# Nanobody mutations against a putative CheA histidine kinase

The target is a putative bacterial CheA signal transduction histidine kinase, possibly a single domain of it: MGARSDLDSTFDYEIVDEFLEHYSMMVDSMDIMIIDLSKPNMYEQSIDELFRVFHNIKSASSYLKISQMAKLAAFVEDALENIRTNHSSANEETINWLLEISDMFNAWKNDLTLDKELSRIKFSLLKLPDLENN

The starting nanobody, numbered sequentially along the chain: EVQLVESGGGLVQAGGSLRLSCAASGSISPYSLNRWYRQAPGKQRELVASISLRGRIKYVDSVKGRFTISRDNAENTLYLQMNSLKPEDTAVYYCWDFDFFAFFKEYWGQGTQVTVSS

Predicted structure:
């Protein structure tokens, strides 16, 4: 039984369906927000939007008991809060890490859409990039 | 937190109309799934109508063509227009909100009685 079927068997179908649509929209927009972190005039808006995206995903995945997704979203949210609080820009290493994070969330989007087992988290994503360089 | 208060219930003769309102203390967010449920005496609570985040509307078959759900986000209000009422529509009607924006949880109103006399 795939991940979508597991959700539908446990939770209200309409809630799961609306979550997946909202989740898909957020994931489809991630790369643009991440790339915009490199643009001085877009940085503050983009870091705030990314923080909200991962906060929402953390909350939704916690409710739906998607443990891996909730843990990674919380990890990324914490990193974004550090960047937002202590830096006025994101270095190249951070941007590359966030693009790999986006790939992971895209893989989960595809798994849910196709009713597959959720892909495992790539271990390298759980190591923060050097936020202080450059 | 969201608080929901229903109004507009009452006694009406068969064939009549009522309009239920559900006012929210907080914003009814564009990220809300909203529903009306009803519970007749001795029966389980049943879904009557829903309106999704994107405005997709669903009804239980027994009310299709007679009831209309709508939502006014500017006024933080959910509505159920009930036409051609039948005695079997007699129930306590509850509004329901699921917030996808901040809280990811459901909220219930206290209910409003609708009684349809034959």

All structures and binding effects described here are computed, not measured.

1. The starting nanobody is our first template, the best design so far. What happens with glycine in place of its Phe103, a CDR3 residue with no lasting hold on the target? Result: The mutation is computed to be about neutral and is not kept. Gly103 makes no lasting contact either, while the binder's Phe104 gains the target's Phe19 and its Arg54 loses the target's Met25. The ring at 103 appears dispensable.

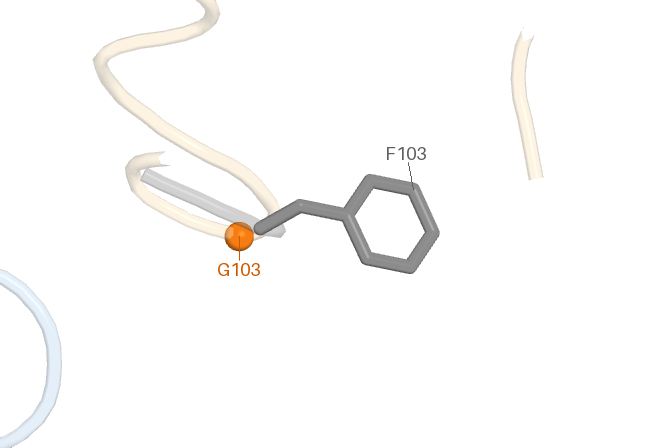
Glycine in place of Phe103, with no target residue near enough to draw; close-ups show old side chains in gray, new ones in orange and target residues in blue. Throughout, dashed lines are the polar contacts of just the one model drawn; some don't hold up in repeat predictions, and the text doesn't count them.

2. What about asparagine in place of Ser50, serine in place of Arg56, and leucine in place of both Phe100 and Phe101? In CDR2, Ser50 hydrogen-bonds to the target's Glu14, and Arg56 forms salt bridges with its Glu18 and Glu21. In CDR3, Phe100 rests against the target's Ile15, Glu18 and Phe19, while Phe101 only grazes its Asn56. Result: The combination is computed to be unfavorable, and the template stays. The mutant cannot be placed reliably on the target. Losing both charge pairing and aromatic surface may be responsible, but the effects cannot be separated.

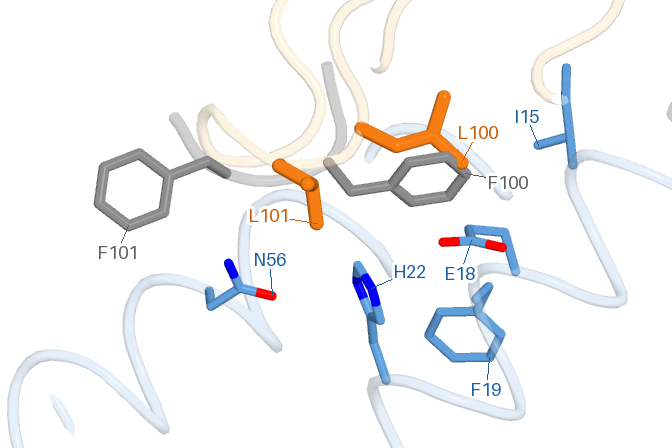
Leucine in place of Phe100 and Phe101, with target Ile15, Glu18, Phe19, His22 and Asn56.

3. How does the binder fare with valine in place of both Leu53 and Arg54, glutamate in place of Phe100, and tyrosine in place of Phe101? Leu53 lies against the target's Glu18, and Arg54 pairs with its Glu21 and touches its Met25. Phe100 covers the target's Ile15, Glu18 and Phe19, and Phe101 brushes its Asn56. Result: These mutations are predicted to destabilize the complex and are dropped. No trustworthy binding geometry emerges. Removing a positive charge and adding a negative one plausibly suits this acidic helix poorly, though no single mutation can be blamed.

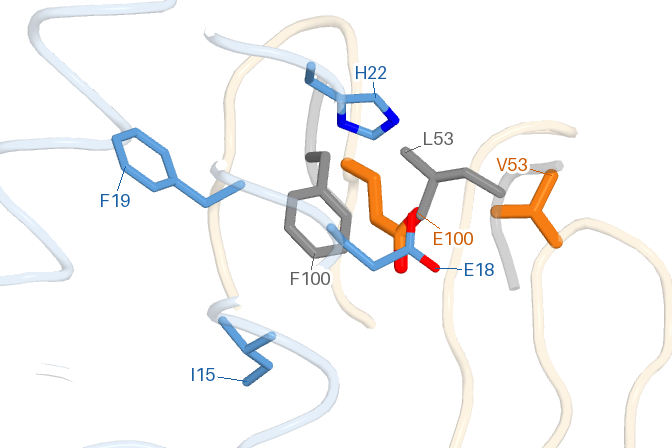
Glutamate in place of Phe100 and valine in place of Leu53, with target Ile15, Glu18, Phe19 and His22.

4. Can methionine serve in place of Phe104? This CDR3 ring sits against Asn56, Ser59, Ala60 and Tyr63 on a second target helix. Result: The mutation is computed to be unfavorable, so Phe104 stays. The mutant's position on the target is uncertain. With the loop as it stands, a flexible chain may anchor it less well than a rigid ring.

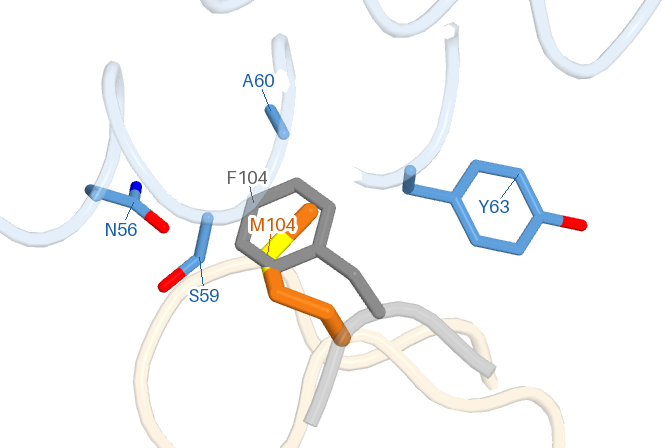
Methionine in place of Phe104, with target Asn56, Ser59, Ala60 and Tyr63.

5. What does valine do in place of Tyr31, the CDR1 residue that leans on the target's His22? Result: Predicted stability is essentially unchanged, and the template is retained. Val31 no longer holds on to the target, which suggests that the contact with His22 adds little here.

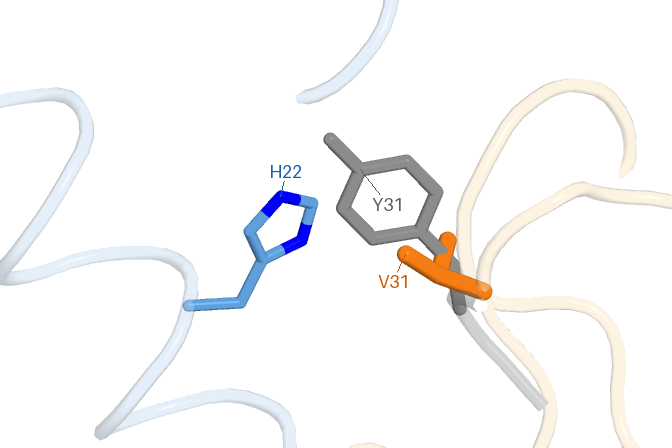
Valine in place of Tyr31, with target His22.

6. Suppose we put glutamine in place of Phe98 and leucine in place of Phe104? These CDR3 rings share the target's Tyr63, with Phe98 also touching its Ile15 and Phe104 its Asn56, Ser59 and Ala60. Result: The pair is predicted to destabilize the complex and is set aside. There is no dependable model of the contacts. A polar amide may be a poor partner for Ile15, or the loop may miss its ring at 104.

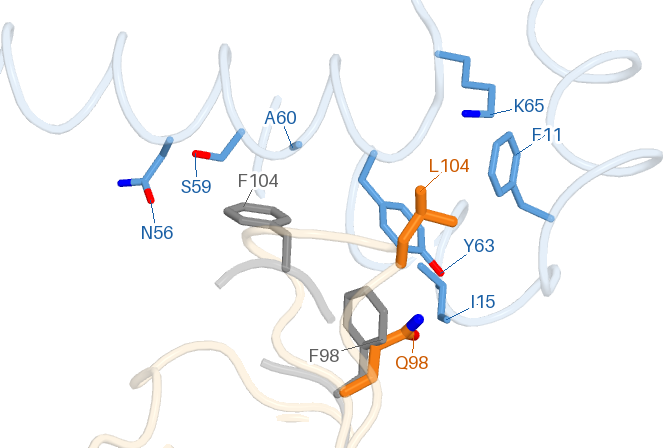
Leucine in place of Phe104 and glutamine in place of Phe98, laid onto the template's pose, with target residues including Ile15, Ala60 and Tyr63.

7. What follows from asparagine in place of Ala102 together with methionine in place of Phe104? Ala102 has no persistent target contact, whereas Phe104 meets the target's Asn56, Ser59, Ala60 and Tyr63. Result: This mutant is computed to be unfavorable, and the template stands. Its placement is unresolved, as with Met104 alone, so Asn102 apparently cannot compensate in this loop.

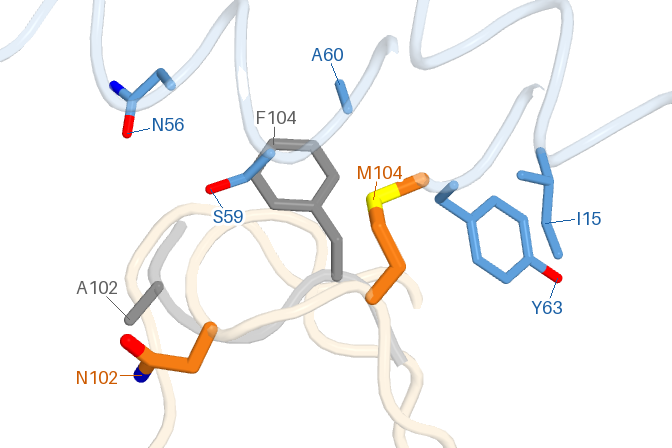
Methionine in place of Phe104 and asparagine in place of Ala102, with target Ile15, Asn56, Ser59, Ala60 and Tyr63.

8. And phenylalanine in place of Tyr31, with leucine in place of each of Phe98, Phe100 and Phe104? Tyr31 touches the target's His22, and the CDR3 rings together cover the target surface around Ile15, Phe19, Ala60 and Tyr63. Result: The set is predicted to destabilize the complex and is not adopted. No convincing bound arrangement is found. Leucine preserves hydrophobic character, but shrinking all these side chains at once may leave too little bulk, whatever each would do alone.

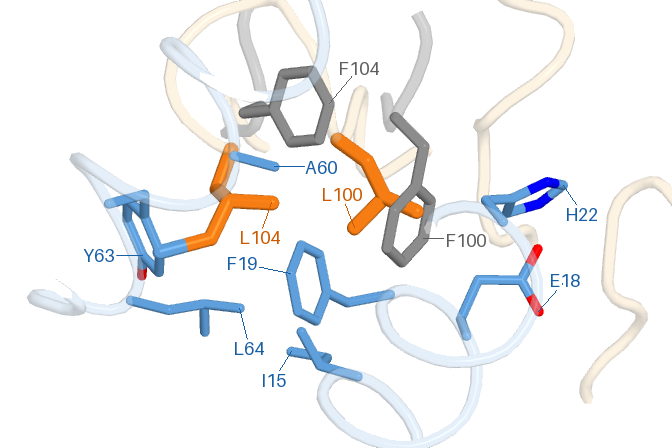
Leucine in place of Phe100 and Phe104, with target residues including Ile15, Phe19, Ala60 and Tyr63.

9. How about histidine in place of Arg35, which forms salt bridges with the target's Asp12 and Glu14? Result: The mutation is computed to be unfavorable, and arginine remains. The mutant has no well-defined position on the target. Histidine is shorter and mostly uncharged at neutral pH, so it probably cannot satisfy these carboxylates.

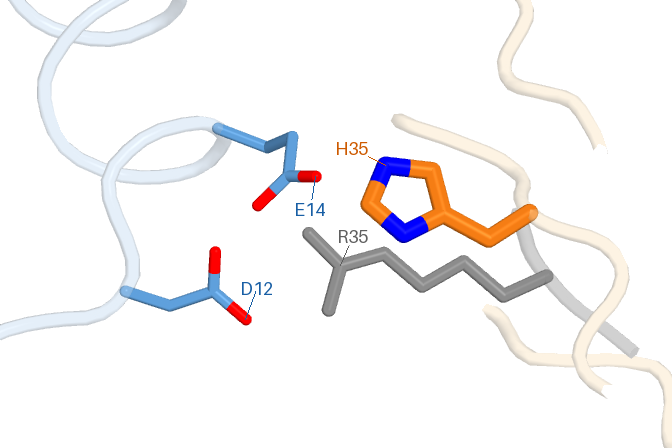
Histidine in place of Arg35, with target Asp12 and Glu14.

10. What comes of phenylalanine in place of Leu53 and glycine in place of Phe101? Leu53 rests on the target's Glu18, and Phe101 just skims its Asn56. Result: Together they are predicted to stabilize the complex, and this mutant becomes the template. Phe53 keeps the Glu18 contact and the Gly101 backbone hydrogen-bonds to Asn56, although the binder's Arg54 loses the target's Met25. Glycine may let the loop approach more closely, and the new ring offers a broader surface. Either or both could account for the gain.

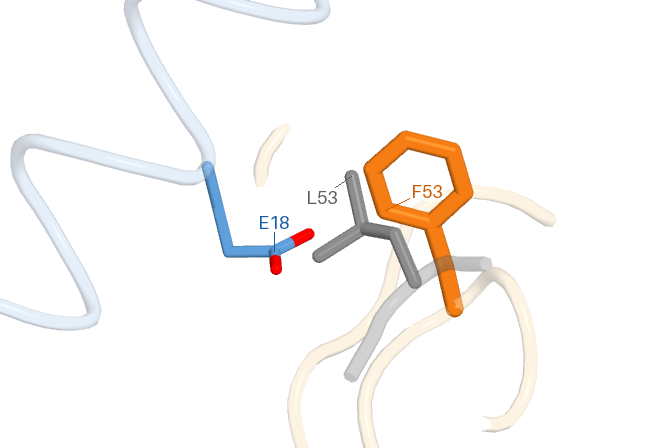
Phenylalanine in place of Leu53, with target Glu18.

11. What if CDR3 takes asparagine in place of Ala102, glycine in place of Phe103, methionine in place of Phe104 and glutamine in place of Glu106? In the present template, the Ala102 backbone hydrogen-bonds to the target's Ser59, and Phe104 contacts its Ser59, Ala60 and Tyr63. Phe103 and Glu106 have no regular target partners. Result: The combination is computed to be favorable, and all four mutations enter the template. Met104 keeps the ring's partners, Asn102 and Gly103 lightly touch the target's Asn56 and Ser59 respectively, and Gln106 stays free. The binder's Phe53 gains the target's Glu21, while its Trp96 loses the target's Ile15. Met104 was unfavorable earlier, even with Asn102, so context seems to matter. Perhaps a glycine-rich loop seats it differently, and shedding a negative charge may also help.

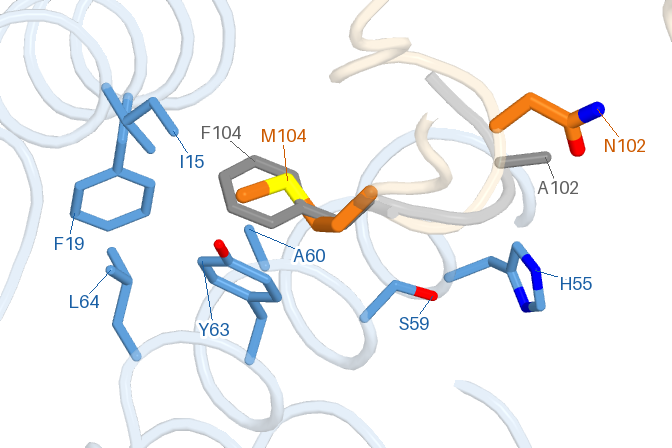
Methionine in place of Phe104 and asparagine in place of Ala102, with target residues including Ser59, Ala60 and Tyr63.

12. What is the effect of lysine in place of Asn34, a CDR1 residue that does not consistently touch the target? Result: The mutation is predicted to stabilize the complex and is carried forward. Lys34 makes no lasting contact either. The binder's Trp96 regains the target's Ile15, and its Arg54 stops lying against the target's Glu21. These contacts do not clearly explain the gain, though added positive charge may suit an acidic target.

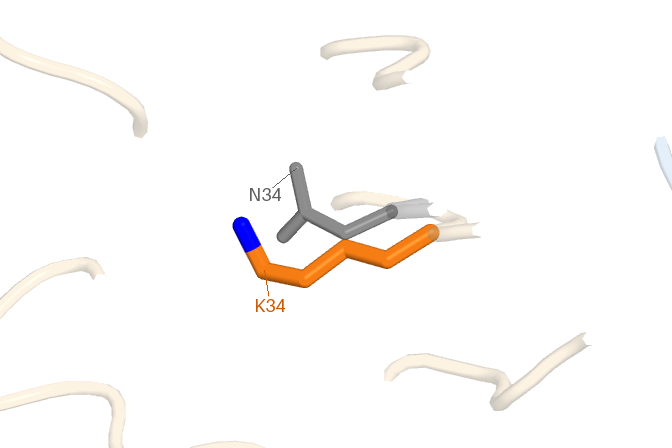
Lysine in place of Asn34, with no target residue near enough to draw.

13. What would tyrosine do in place of Arg56, which now forms salt bridges with the target's Asp17 and Glu21? Result: The computed effect is unfavorable, so Arg56 is kept. Tyr56 finds no stable partner. A neutral ring presumably cannot replace a long, positively charged side chain beside these acidic residues.

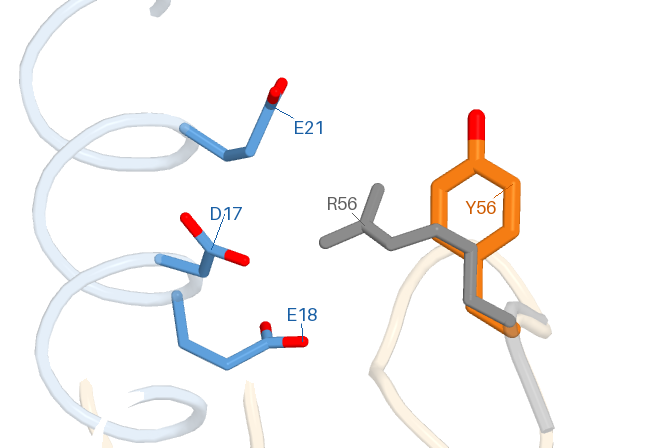
Tyrosine in place of Arg56, with target Asp17, Glu18 and Glu21.

14. What about arginine in place of Tyr31 and glycine in place of Ser50? Tyr31 lies against the target's His22, and Ser50 hydrogen-bonds to its Glu14. Result: The pair is predicted to destabilize the complex strongly and is discarded. Arg31 touches and hydrogen-bonds to His22, but Gly50 loses Glu14. The binder's Arg54 gains the target's Glu18 and Glu21, whereas its Leu33 loses Glu18 and its Phe53 loses Glu21 and His22. The new polar contacts apparently do not repay the lost hydrogen bond and packing, though neither mutation is tested alone.

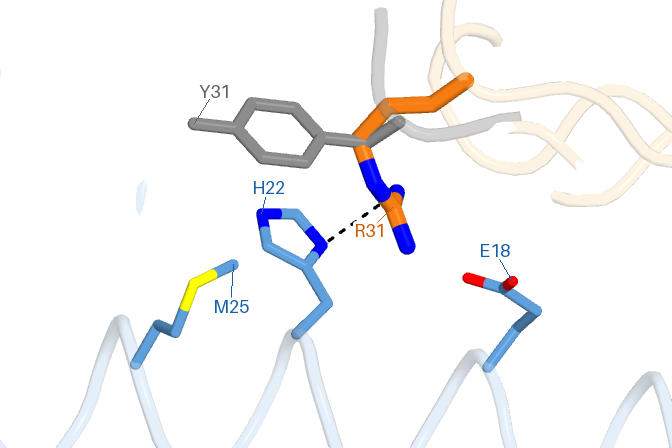
Arginine in place of Tyr31, with target Glu18, His22 and Met25.

15. How does glycine in place of Ser50 behave alongside arginine in place of Phe53? Ser50 bonds to the target's Glu14. Phe53 now spreads across the target's Glu18, Glu21, His22 and Met25, with a backbone hydrogen bond to Glu18. Result: This mutant is computed to be highly unfavorable, leaving the template unchanged. Gly50 again loses Glu14, and Arg53 only brushes Glu18, Glu21 and Met25, while the binder's Arg54 settles against Glu21. Despite the nearby acids, position 53 may need a broad surface more than a charge. However, Gly50 is common to this mutant and the last, so it could explain much of both losses.

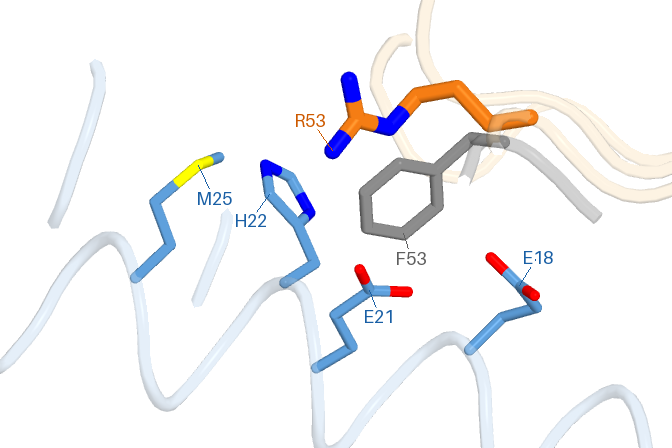
Arginine in place of Phe53, with target Glu18, Glu21, His22 and Met25.

16. What happens with leucine in place of Phe98, which contacts the target's Ile15 and Tyr63? Result: The mutation is computed to be favorable and joins the template. Leu98 keeps both partners. The binder's Phe100 gains the target's His22 and its Gly103 backbone hydrogen-bonds to the target's Asn56, while its Trp96 loses Ile15. A smaller hydrophobic side chain may let the loop settle more closely. Leu98 was also in the unfavorable mutant 8, but with other mutations and a different loop.

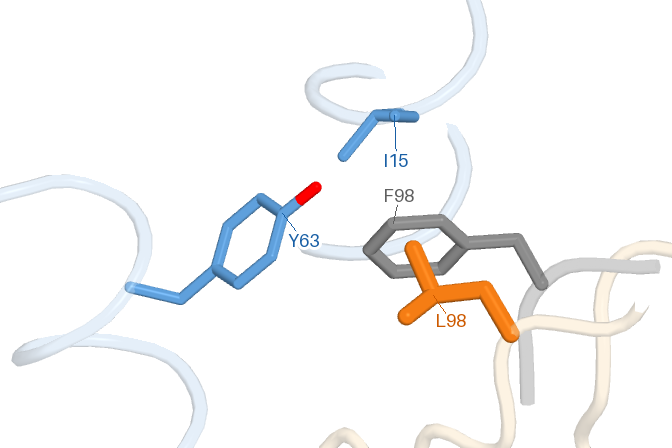
Leucine in place of Phe98, with target Ile15 and Tyr63.

17. What does arginine do in place of Ser50, whose hydroxyl hydrogen-bonds to the target's Glu14? Result: It is predicted to destabilize the complex greatly, and serine stays. Yet Arg50 lies against Glu14, forms a salt bridge with it and hydrogen-bonds to the target's Tyr13. These contacts do not explain the loss. The large side chain may crowd a site where the binder's Arg35 already pairs with Glu14.

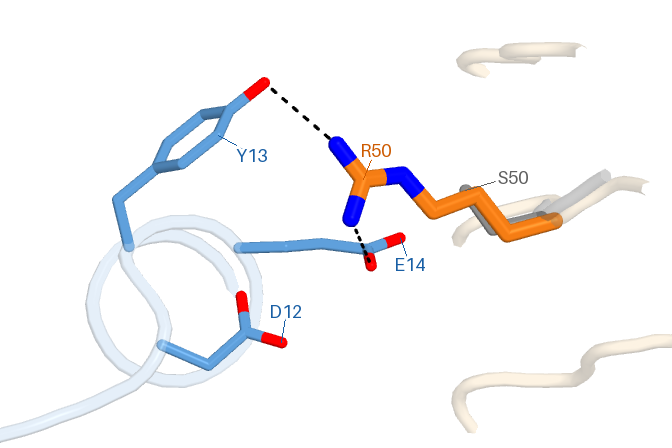
Arginine in place of Ser50, with target Asp12, Tyr13 and Glu14.

The best design overall is mutant 16, with a confidently modelled interface and a complex predicted to be far more stable than the starting one. It carries Lys34, Phe53, Leu98, Gly101, Asn102, Gly103, Met104 and Gln106: EVQLVESGGGLVQAGGSLRLSCAASGSISPYSLKRWYRQAPGKQRELVASISFRGRIKYVDSVKGRFTISRDNAENTLYLQMNSLKPEDTAVYYCWDLDFGNGMKQYWGQGTQVTVSS

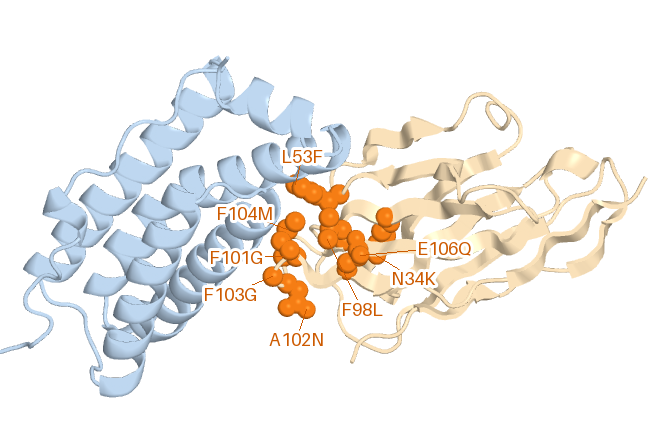
The whole final complex, with the target in pale blue, the binder in pale orange and side chains that differ from the start as orange spheres.

What, then, does this target want from a binder? Along its acidic stretch, the predictions favor well-placed positive charges: the binder's Arg35 against the target's Asp12 and Glu14, and its Arg54 and Arg56 against Glu21. Lysine at binder position 34 is favored without a direct contact. They also favor a small hydrogen-bonding serine at 50 for the target's Glu14, and phenylalanine at 53, lying across the target helix from Glu18 to Met25.

In CDR3, the predictions favor hydrophobic side chains: Leu98 against the target's Ile15 and Tyr63, Phe100 against its Ile15, Glu18, Phe19 and His22, and Met104 against its Ser59, Ala60 and Tyr63. Met104 is favored only as part of the remodelled loop, where the backbones of Gly101 and Gly103 hydrogen-bond to the target's Asn56.

The predictions argue against giving up the charge at binder position 35 or 56, placing arginine at 50, or replacing the ring at 104 in the original loop. Mutants that remove Ser50 or Phe100 along with other changes also fare poorly. An extra salt bridge is not enough to make a mutation favorable, and the side chain probably has to fit the space as well.